Shaping a nanobody against ferredoxin

How can a binder grip a surface that mixes exposed loop backbone, acidic side chains and hydrophobic groups? Polar atoms need partners to replace the water they give up, while nonpolar ones need a close fit. This site on ferredoxin from Methanobacteriales poses both problems to a nanobody. All structures and outcomes here are computed, and only experiments could confirm them.

Target sequence: MAKVELERMMCISCGNCIDICPDFFEFAGDGLSHLKALKNTEETEEIEVEDPSCCTQAEELCPVSIIHVYD

Starting nanobody: EVQLVESGGGVVQPGRSLRLSCAASGFTLSSGSIHWVRQAPGKGLEWIGNILFSGNTNYNPSLKSLVTISRDDSTNTLYLQMNSLRAEDTAIYYCARVGYHYGYGGYGLDYWGKGTLVTVSS

Predicted complex (target, then binder):
């Protein structure tokens, strides 16, 4: 299982993660990135998945390094 | 030298449509993500939506059916089409560019215009 972590309150709304990884990331109504799997937004969001898929690319493309993928 | 200038605001009747423009200079709109935000009298900023460098658009779910964002690369201009306007849409409308510095409300918006006022009134 991998863990994908998003420090939402540090997001600058650049959209890179959503462009590269739309299966996992979307903009919430406040204009910040949000993990799709979660029903509600949190200051720090986390999910566990068997395959992090494009999340590793989202981690690499985030200019403020707020997406973390742990294996 | 980076500038964003909004225009097209004014007084409109409820139920009508209005298109706002945002002229950019000092950078190419297609090089990054550009956002529309608004501020109603006595309220905080409300995110309307954006267009990403890819051309993909994203919207505040509460406004999704009422607004459309587009970009004309030949004129370096961003547009906000608003339909079925309501009194609660009365606000100053801003376009803004994402910077790499921490911004207001966590957005990271560091270049934005003076805004254009839209008043929806009968």
């Amino acid at each position: 299982m991998a863990k994908v972590e998003l420090e939402r309150m540090m997001c600058i709304s650049c959209g890179n993660c959503i462009d590269i990884c739309p299966d996992f990331f979307e903009f919430a109504g406040d204009g910040l990135s949000h993990l799709k799997a979660l029903k509600n937004t949190e200051e720090t969001e986390e999910i566990e998945v068997e395959d992090p898929s494009c999340c590793t690319q989202a981690e690499e493309l985030c200019p403020v390094s707020i997406i973390h993928v742990y294996d | 030298e980076v500038q964003l200038v909004e225009s097209g605001g004014g007084v409109v009747q409820p139920g009508r449509s209005l298109r706002l423009s945002c002229a950019a200079s000092g950078f190419t709109l297609s090089s990054g993500s550009i956002h529309w935000v608004r501020q109603a009298p006595g309220k905080g900023l409300e995110w309307i939506g954006n267009i990403l460098f890819s051309g993909n658009t994203n919207y505040n779910p509460s406004l999704k059916s009422l607004v459309t964002i587009s970009r004309d690369d030949s004129t370096n201009t961003l547009y906000l089409q608003m339909n079925s306007l309501r009194a609660e849409d009365t606000a100053i409308y801003y376009c803004a560019r994402v910077g790499y510095h921490y911004g207001y409300g966590g957005y990271g918006l560091d270049y934005w215009g003076k805004g254009t006022l839209v008043t929806v009134s009968s």

Numbering runs sequentially along each chain, without an antibody scheme. Each mutant is made from, and compared with, the reference: the best nanobody so far, initially the starting one.

1. What does N50H do in binding loop CDR2? Prediction: binding is reduced. Asn50 only grazes target Phe27. Histidine's ring may need more room, but the mutant has no reliable pose in which to check this.

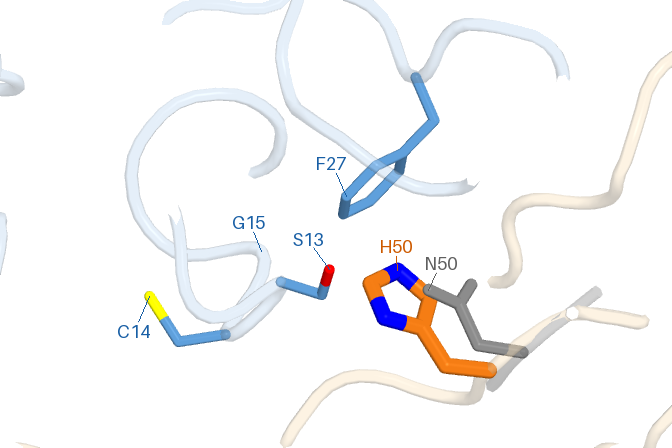
N50H, with the old side chain gray, the new one orange, and target Ser13, Cys14, Gly15 and Phe27 blue. Throughout, dashed lines are the polar contacts of just the one model drawn; the text goes by what most predictions agree on, which may be fewer bonds.

2. How does L52F fare in the same loop? Prediction: it ranks lower. Leu52 rests against target Gly15, Asp19 and Phe27. The mutant's placement is uncertain, though a rigid ring plausibly fits this patch less well.

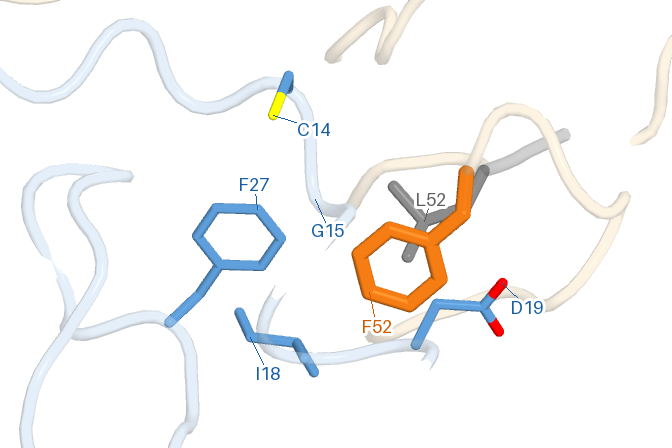
L52F beside target Gly15, Asp19 and Phe27.

3. What follows from Y100W in CDR3? Prediction: binding is essentially unchanged, and tyrosine stays. Tyr100 contacts target Ile12 and Pro63, whereas tryptophan contacts Cys14 and Pro63. Binder Val98 loses its packing against target Cys14, and binder Tyr107 its hydrogen bond to target Asp30, so gains and losses may cancel.

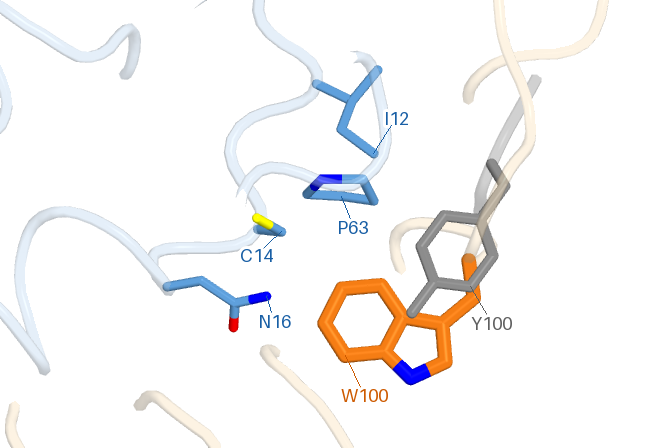
Y100W with target Ile12, Cys14, Asn16 and Pro63.

4. What is the effect of S33R in CDR1? Prediction: the effect is negative. Ser33 hydrogen-bonds to the backbone of target Ser13 and Cys14. Arginine yields no dependable model and is probably too long to take over from a hydroxyl at such close range.

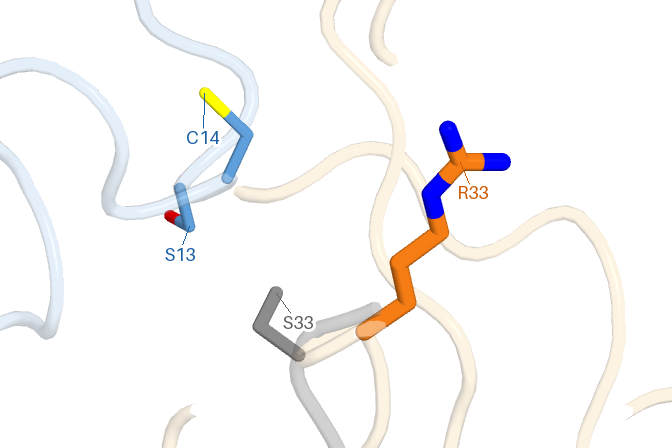
S33R laid onto the reference pose, near target Ser13 and Cys14.

5. How do S54T in CDR2 and Y107G in CDR3 act together? Prediction: the pair is deleterious. Ser54 hydrogen-bonds to target Asp19, while Tyr107 lies against target Asp30 and Gly31 and bonds to the Asp30 backbone. The new contacts are unresolved, and this mutant alone cannot separate the mutations.

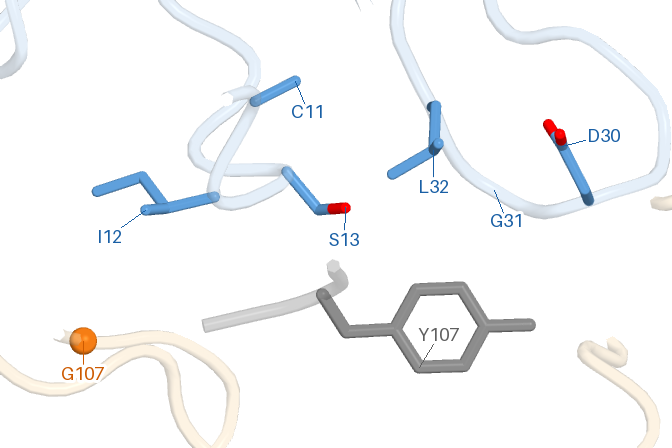
Y107G laid onto the reference pose, near target Ile12, Asp30 and Gly31.

6. Where does G108I, in CDR3, rank? Prediction: lower than the reference. Gly108 brushes target Ile12. Isoleucine could in principle add hydrophobic contact, but no convincing complex emerges, suggesting that the loop needs glycine's small size or flexibility.

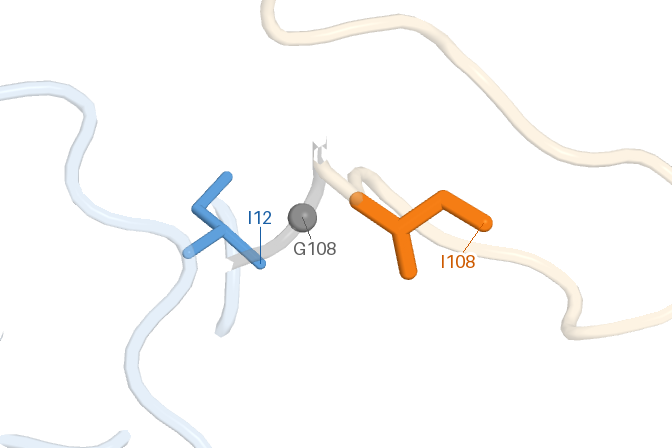
G108I next to target Ile12.

7. What happens with L52Q? Prediction: binding is reduced. Glutamine brings a polar amide to where leucine meets target Gly15, Asp19 and Phe27. Its position is unsettled, but it likely makes a poorer partner for the aromatic ring.

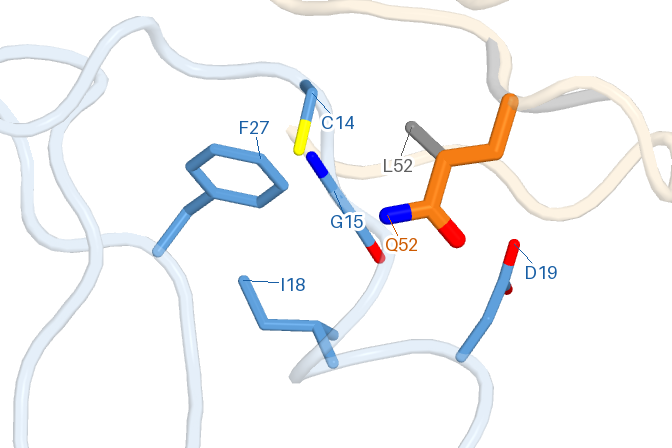
L52Q laid onto the reference pose, by target Gly15, Asp19 and Phe27.

8. What does Y107G do alone? Prediction: binding is improved, and this mutant becomes the reference. Tyrosine's contacts with target Asp30 and Gly31 give way to a faint touch on target Ile12. Those losses do not explain a gain, though glycine may let CDR3 settle more comfortably. The result points to S54T as the likely liability in mutant 5.

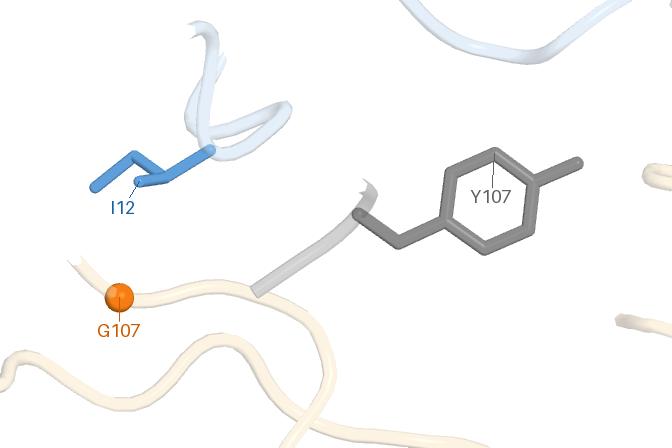
Y107G near target Ile12, with the old binder laid onto the new pose.

9. How does L109Y in CDR3 compare? Prediction: it ranks higher and is carried forward with Y107G. Leu109 has no lasting target contact, and tyrosine only skims target Ser13. However, binder Val98, Tyr102 and Tyr104 gain packing against target Ser13, Met10 and Met9, respectively. The benefit may therefore come from repositioning the loop.

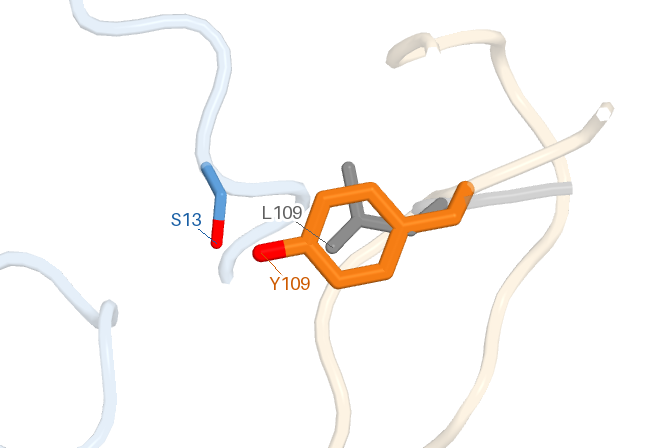
L109Y beside target Ser13.

10. What does Y102E change in CDR3? Prediction: the mutation is neutral, and the reference keeps tyrosine. Packing against target Met10 is replaced by a marginal contact with target Ile12, which suggests that the ring is dispensable in this setting.

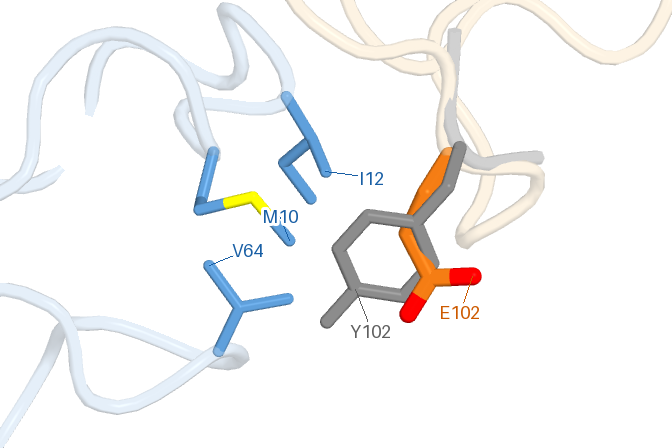
Y102E with target Met10, Ile12 and Val64.

11. What results from S54G? Prediction: the effect is negative. Serine's hydrogen bond to target Asp19 disappears, and glycine makes no persistent contact. A hydroxyl is a good donor for a carboxylate, so its removal is the probable cost.

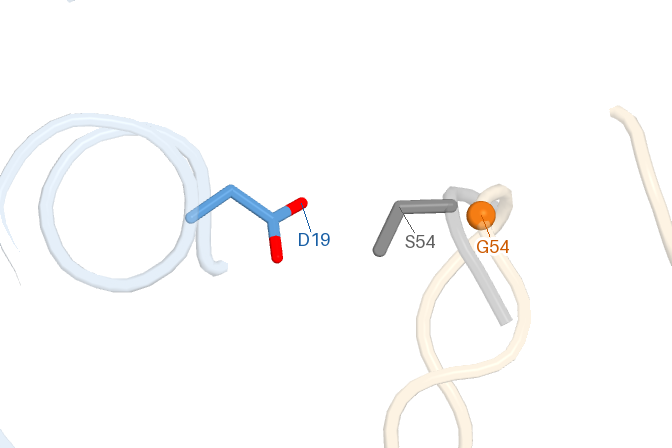
S54G near target Asp19.

12. How do V98G and G108Y fare together in CDR3? Prediction: binding is greatly reduced. Val98 covers target Ile12, Ser13 and Cys14, and Gly108 now shares a backbone-to-backbone hydrogen bond with target Ile12. The mutant cannot be placed reliably. Lost packing, crowding by tyrosine or both could be responsible.

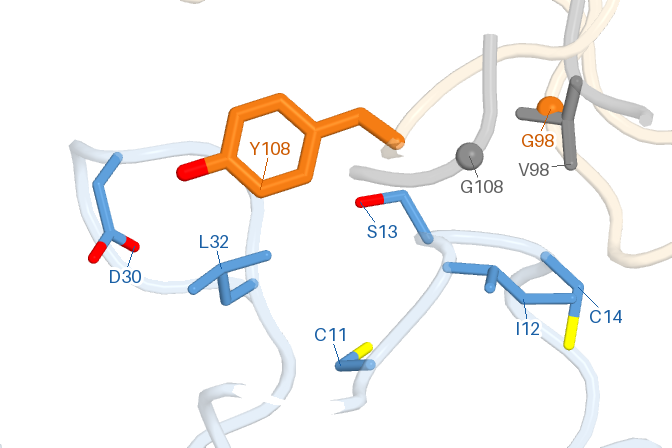
V98G and G108Y around target Ile12, Ser13 and Cys14.

13. What about G32A in CDR1 combined with L52F? Prediction: the mutant ranks far lower. Gly32 has no stable target contact, while Leu52 sits against target Gly15, Asp19 and Phe27. The new arrangement is uncertain. Mutant 2 makes phenylalanine a suspect, but alanine's share is unknown.

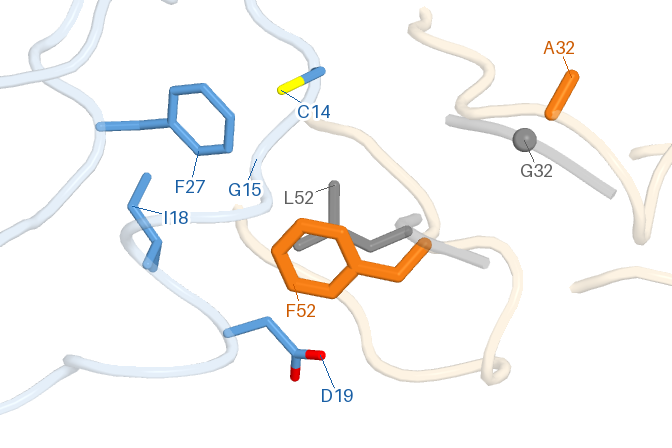
G32A and L52F, with target Gly15, Asp19 and Phe27.

14. What does S54R do? Prediction: it is strongly deleterious. Serine's hydrogen bond to target Asp19 becomes a salt bridge, so the contacts alone do not account for the drop. Confining and desolvating a long, charged side chain may cost more than the charge pair returns.

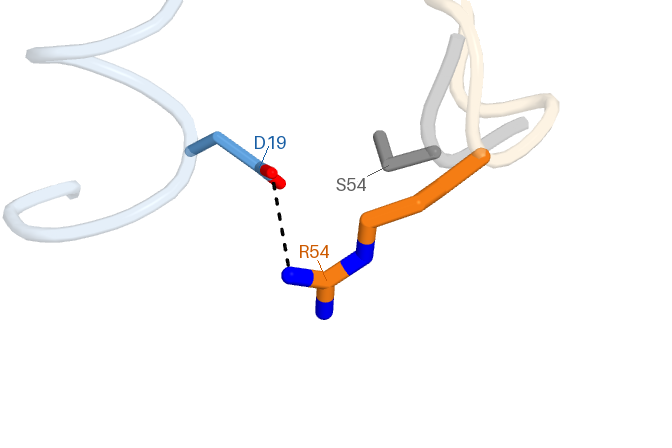
S54R beside target Asp19.

15. How does CDR3 respond to Y100F with Y104L? Prediction: binding is reduced. Phe100 keeps tyrosine's contact with target Pro63 but loses target Ile12. Tyr104 lies against target Met9 and Met10, whereas leucine scarcely reaches Met9. Thinner hydrophobic packing at either position could contribute.

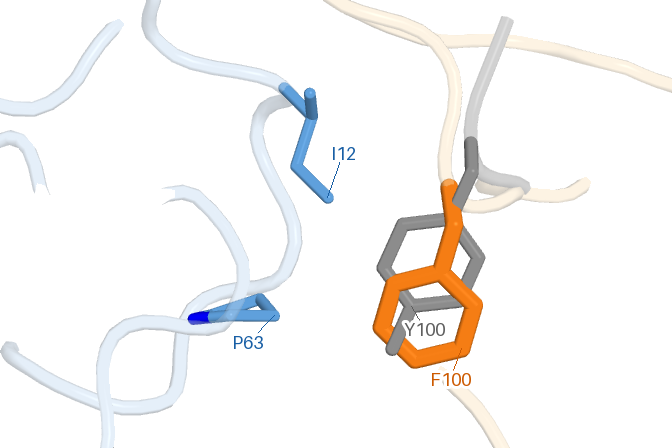
Y100F with target Ile12 and Pro63.

16. Where does the pair S33N and L52I rank? Prediction: far lower. In the reference, Ser33 bonds to the backbone of target Cys14, and Leu52 meets target Gly15, Asp19 and Phe27. Asparagine's extra length or isoleucine's earlier branch might spoil the fit, but there is no trustworthy pose to consult.

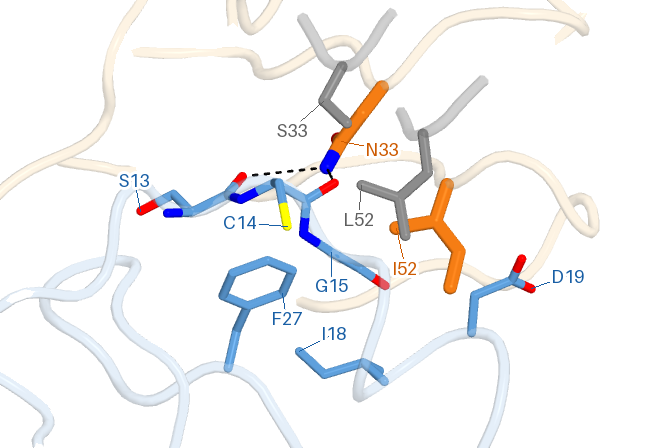
S33N and L52I near target Cys14, Gly15, Asp19 and Phe27.

17. What is the effect of S54N? Prediction: it is strongly negative. Asparagine could in principle donate a hydrogen bond to target Asp19 as serine does, yet no well-defined complex results. Alongside the other replacements here, this suggests that size and geometry matter as well as polarity.

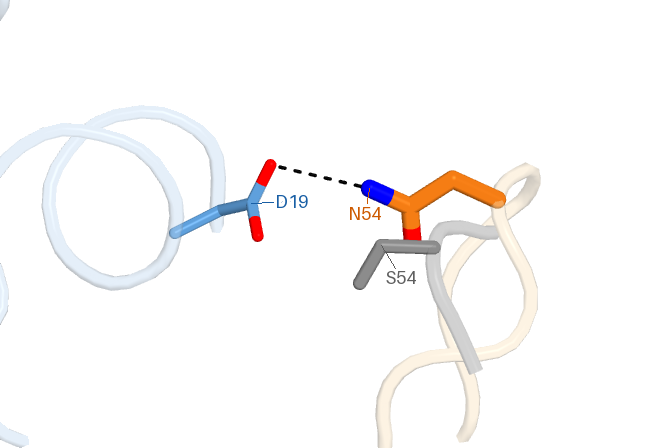
S54N next to target Asp19.

18. What do L29I and G32Y do together in CDR1? Prediction: the pair is beneficial, and both join the reference. Neither position holds a consistent target contact before or after, so the contacts offer no explanation. An effect on loop shape is possible, and neither mutation can be credited alone.

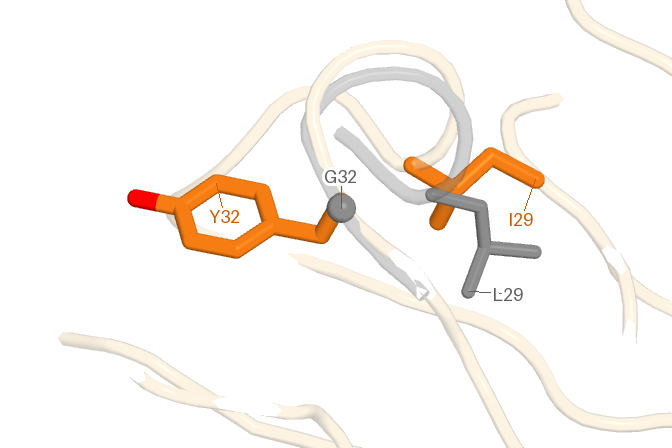
L29I and G32Y, with no target residue close enough to draw.

19. How does N58Y in CDR2 fare with Y109N? Prediction: binding is greatly reduced. Tyr58 retains asparagine's contact with target Phe27, adds packing against target Ile18 and hydrogen-bonds to target Asp19. Meanwhile, Asn109 gives up the light touch on target Ser13, binder Val98 loses target Cys14, and binder Tyr102 loses target Ile12 and Val64. Disturbance of CDR3 may outweigh the local gains, although neither mutation is tested alone.

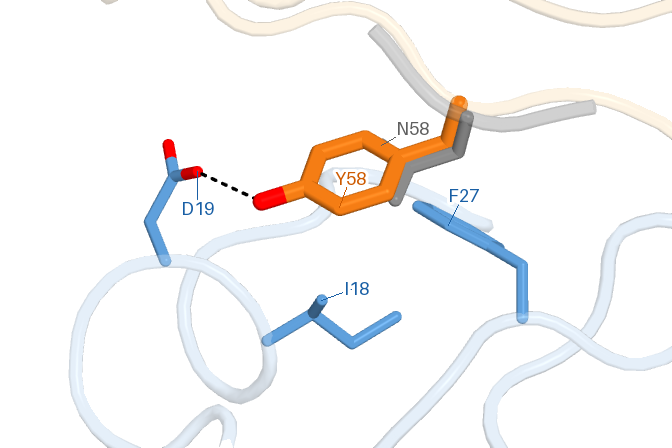
N58Y with target Ile18, Asp19 and Phe27.

The best design overall is mutant 18, which carries L29I, G32Y, Y107G and L109Y. It ranks far higher than the start in predicted binding, and its interface is modelled with confidence.

Final nanobody: EVQLVESGGGVVQPGRSLRLSCAASGFTISSYSIHWVRQAPGKGLEWIGNILFSGNTNYNPSLKSLVTISRDDSTNTLYLQMNSLRAEDTAIYYCARVGYHYGYGGGGYDYWGKGTLVTVSS

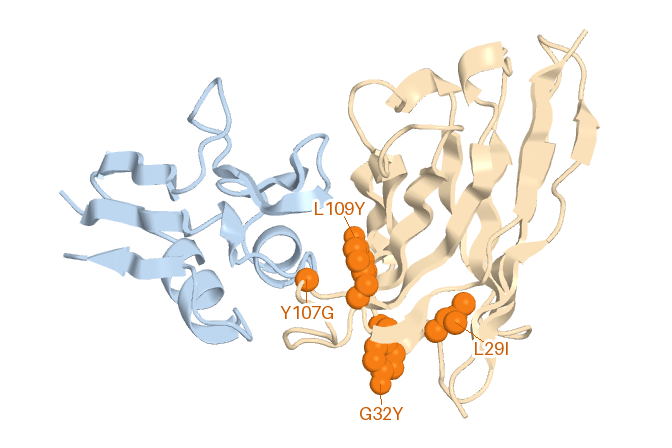
The whole final complex, with the target pale blue, the binder pale orange and side chains that differ from the start as orange spheres.

The predictions favor compact polar side chains facing this target's exposed backbone and helical aspartate. Binder Ser33 and His35 bond to the backbone of target Cys14 and Ser13, respectively, and binder Asn60 to that of target Gly29. Binder Ser54 and Asn56 engage target Asp19, with serine preferred at position 54 over every alternative tried.

Packing supplies the rest. Binder Trp47, Asn50, Leu52 and Asn58 gather around target Phe27, with nonpolar leucine favored at position 52. Binder Val98 and Tyr100 cover target Cys14, and binder Tyr102 reaches target Met10, Ile12 and Val64, although earlier references tolerate tryptophan at 100 and glutamate at 102. Gly107, Tyr109 and the Ile29 and Tyr32 pair are favored despite little direct contact, perhaps through loop shape.

The predictions argue against enlarging binder positions 33, 50, 54 or 108, removing the hydroxyl at 54, or putting a ring or amide at 52. They also caution against judging a mutation by one added salt bridge or hydrogen bond without checking the rest of the interface.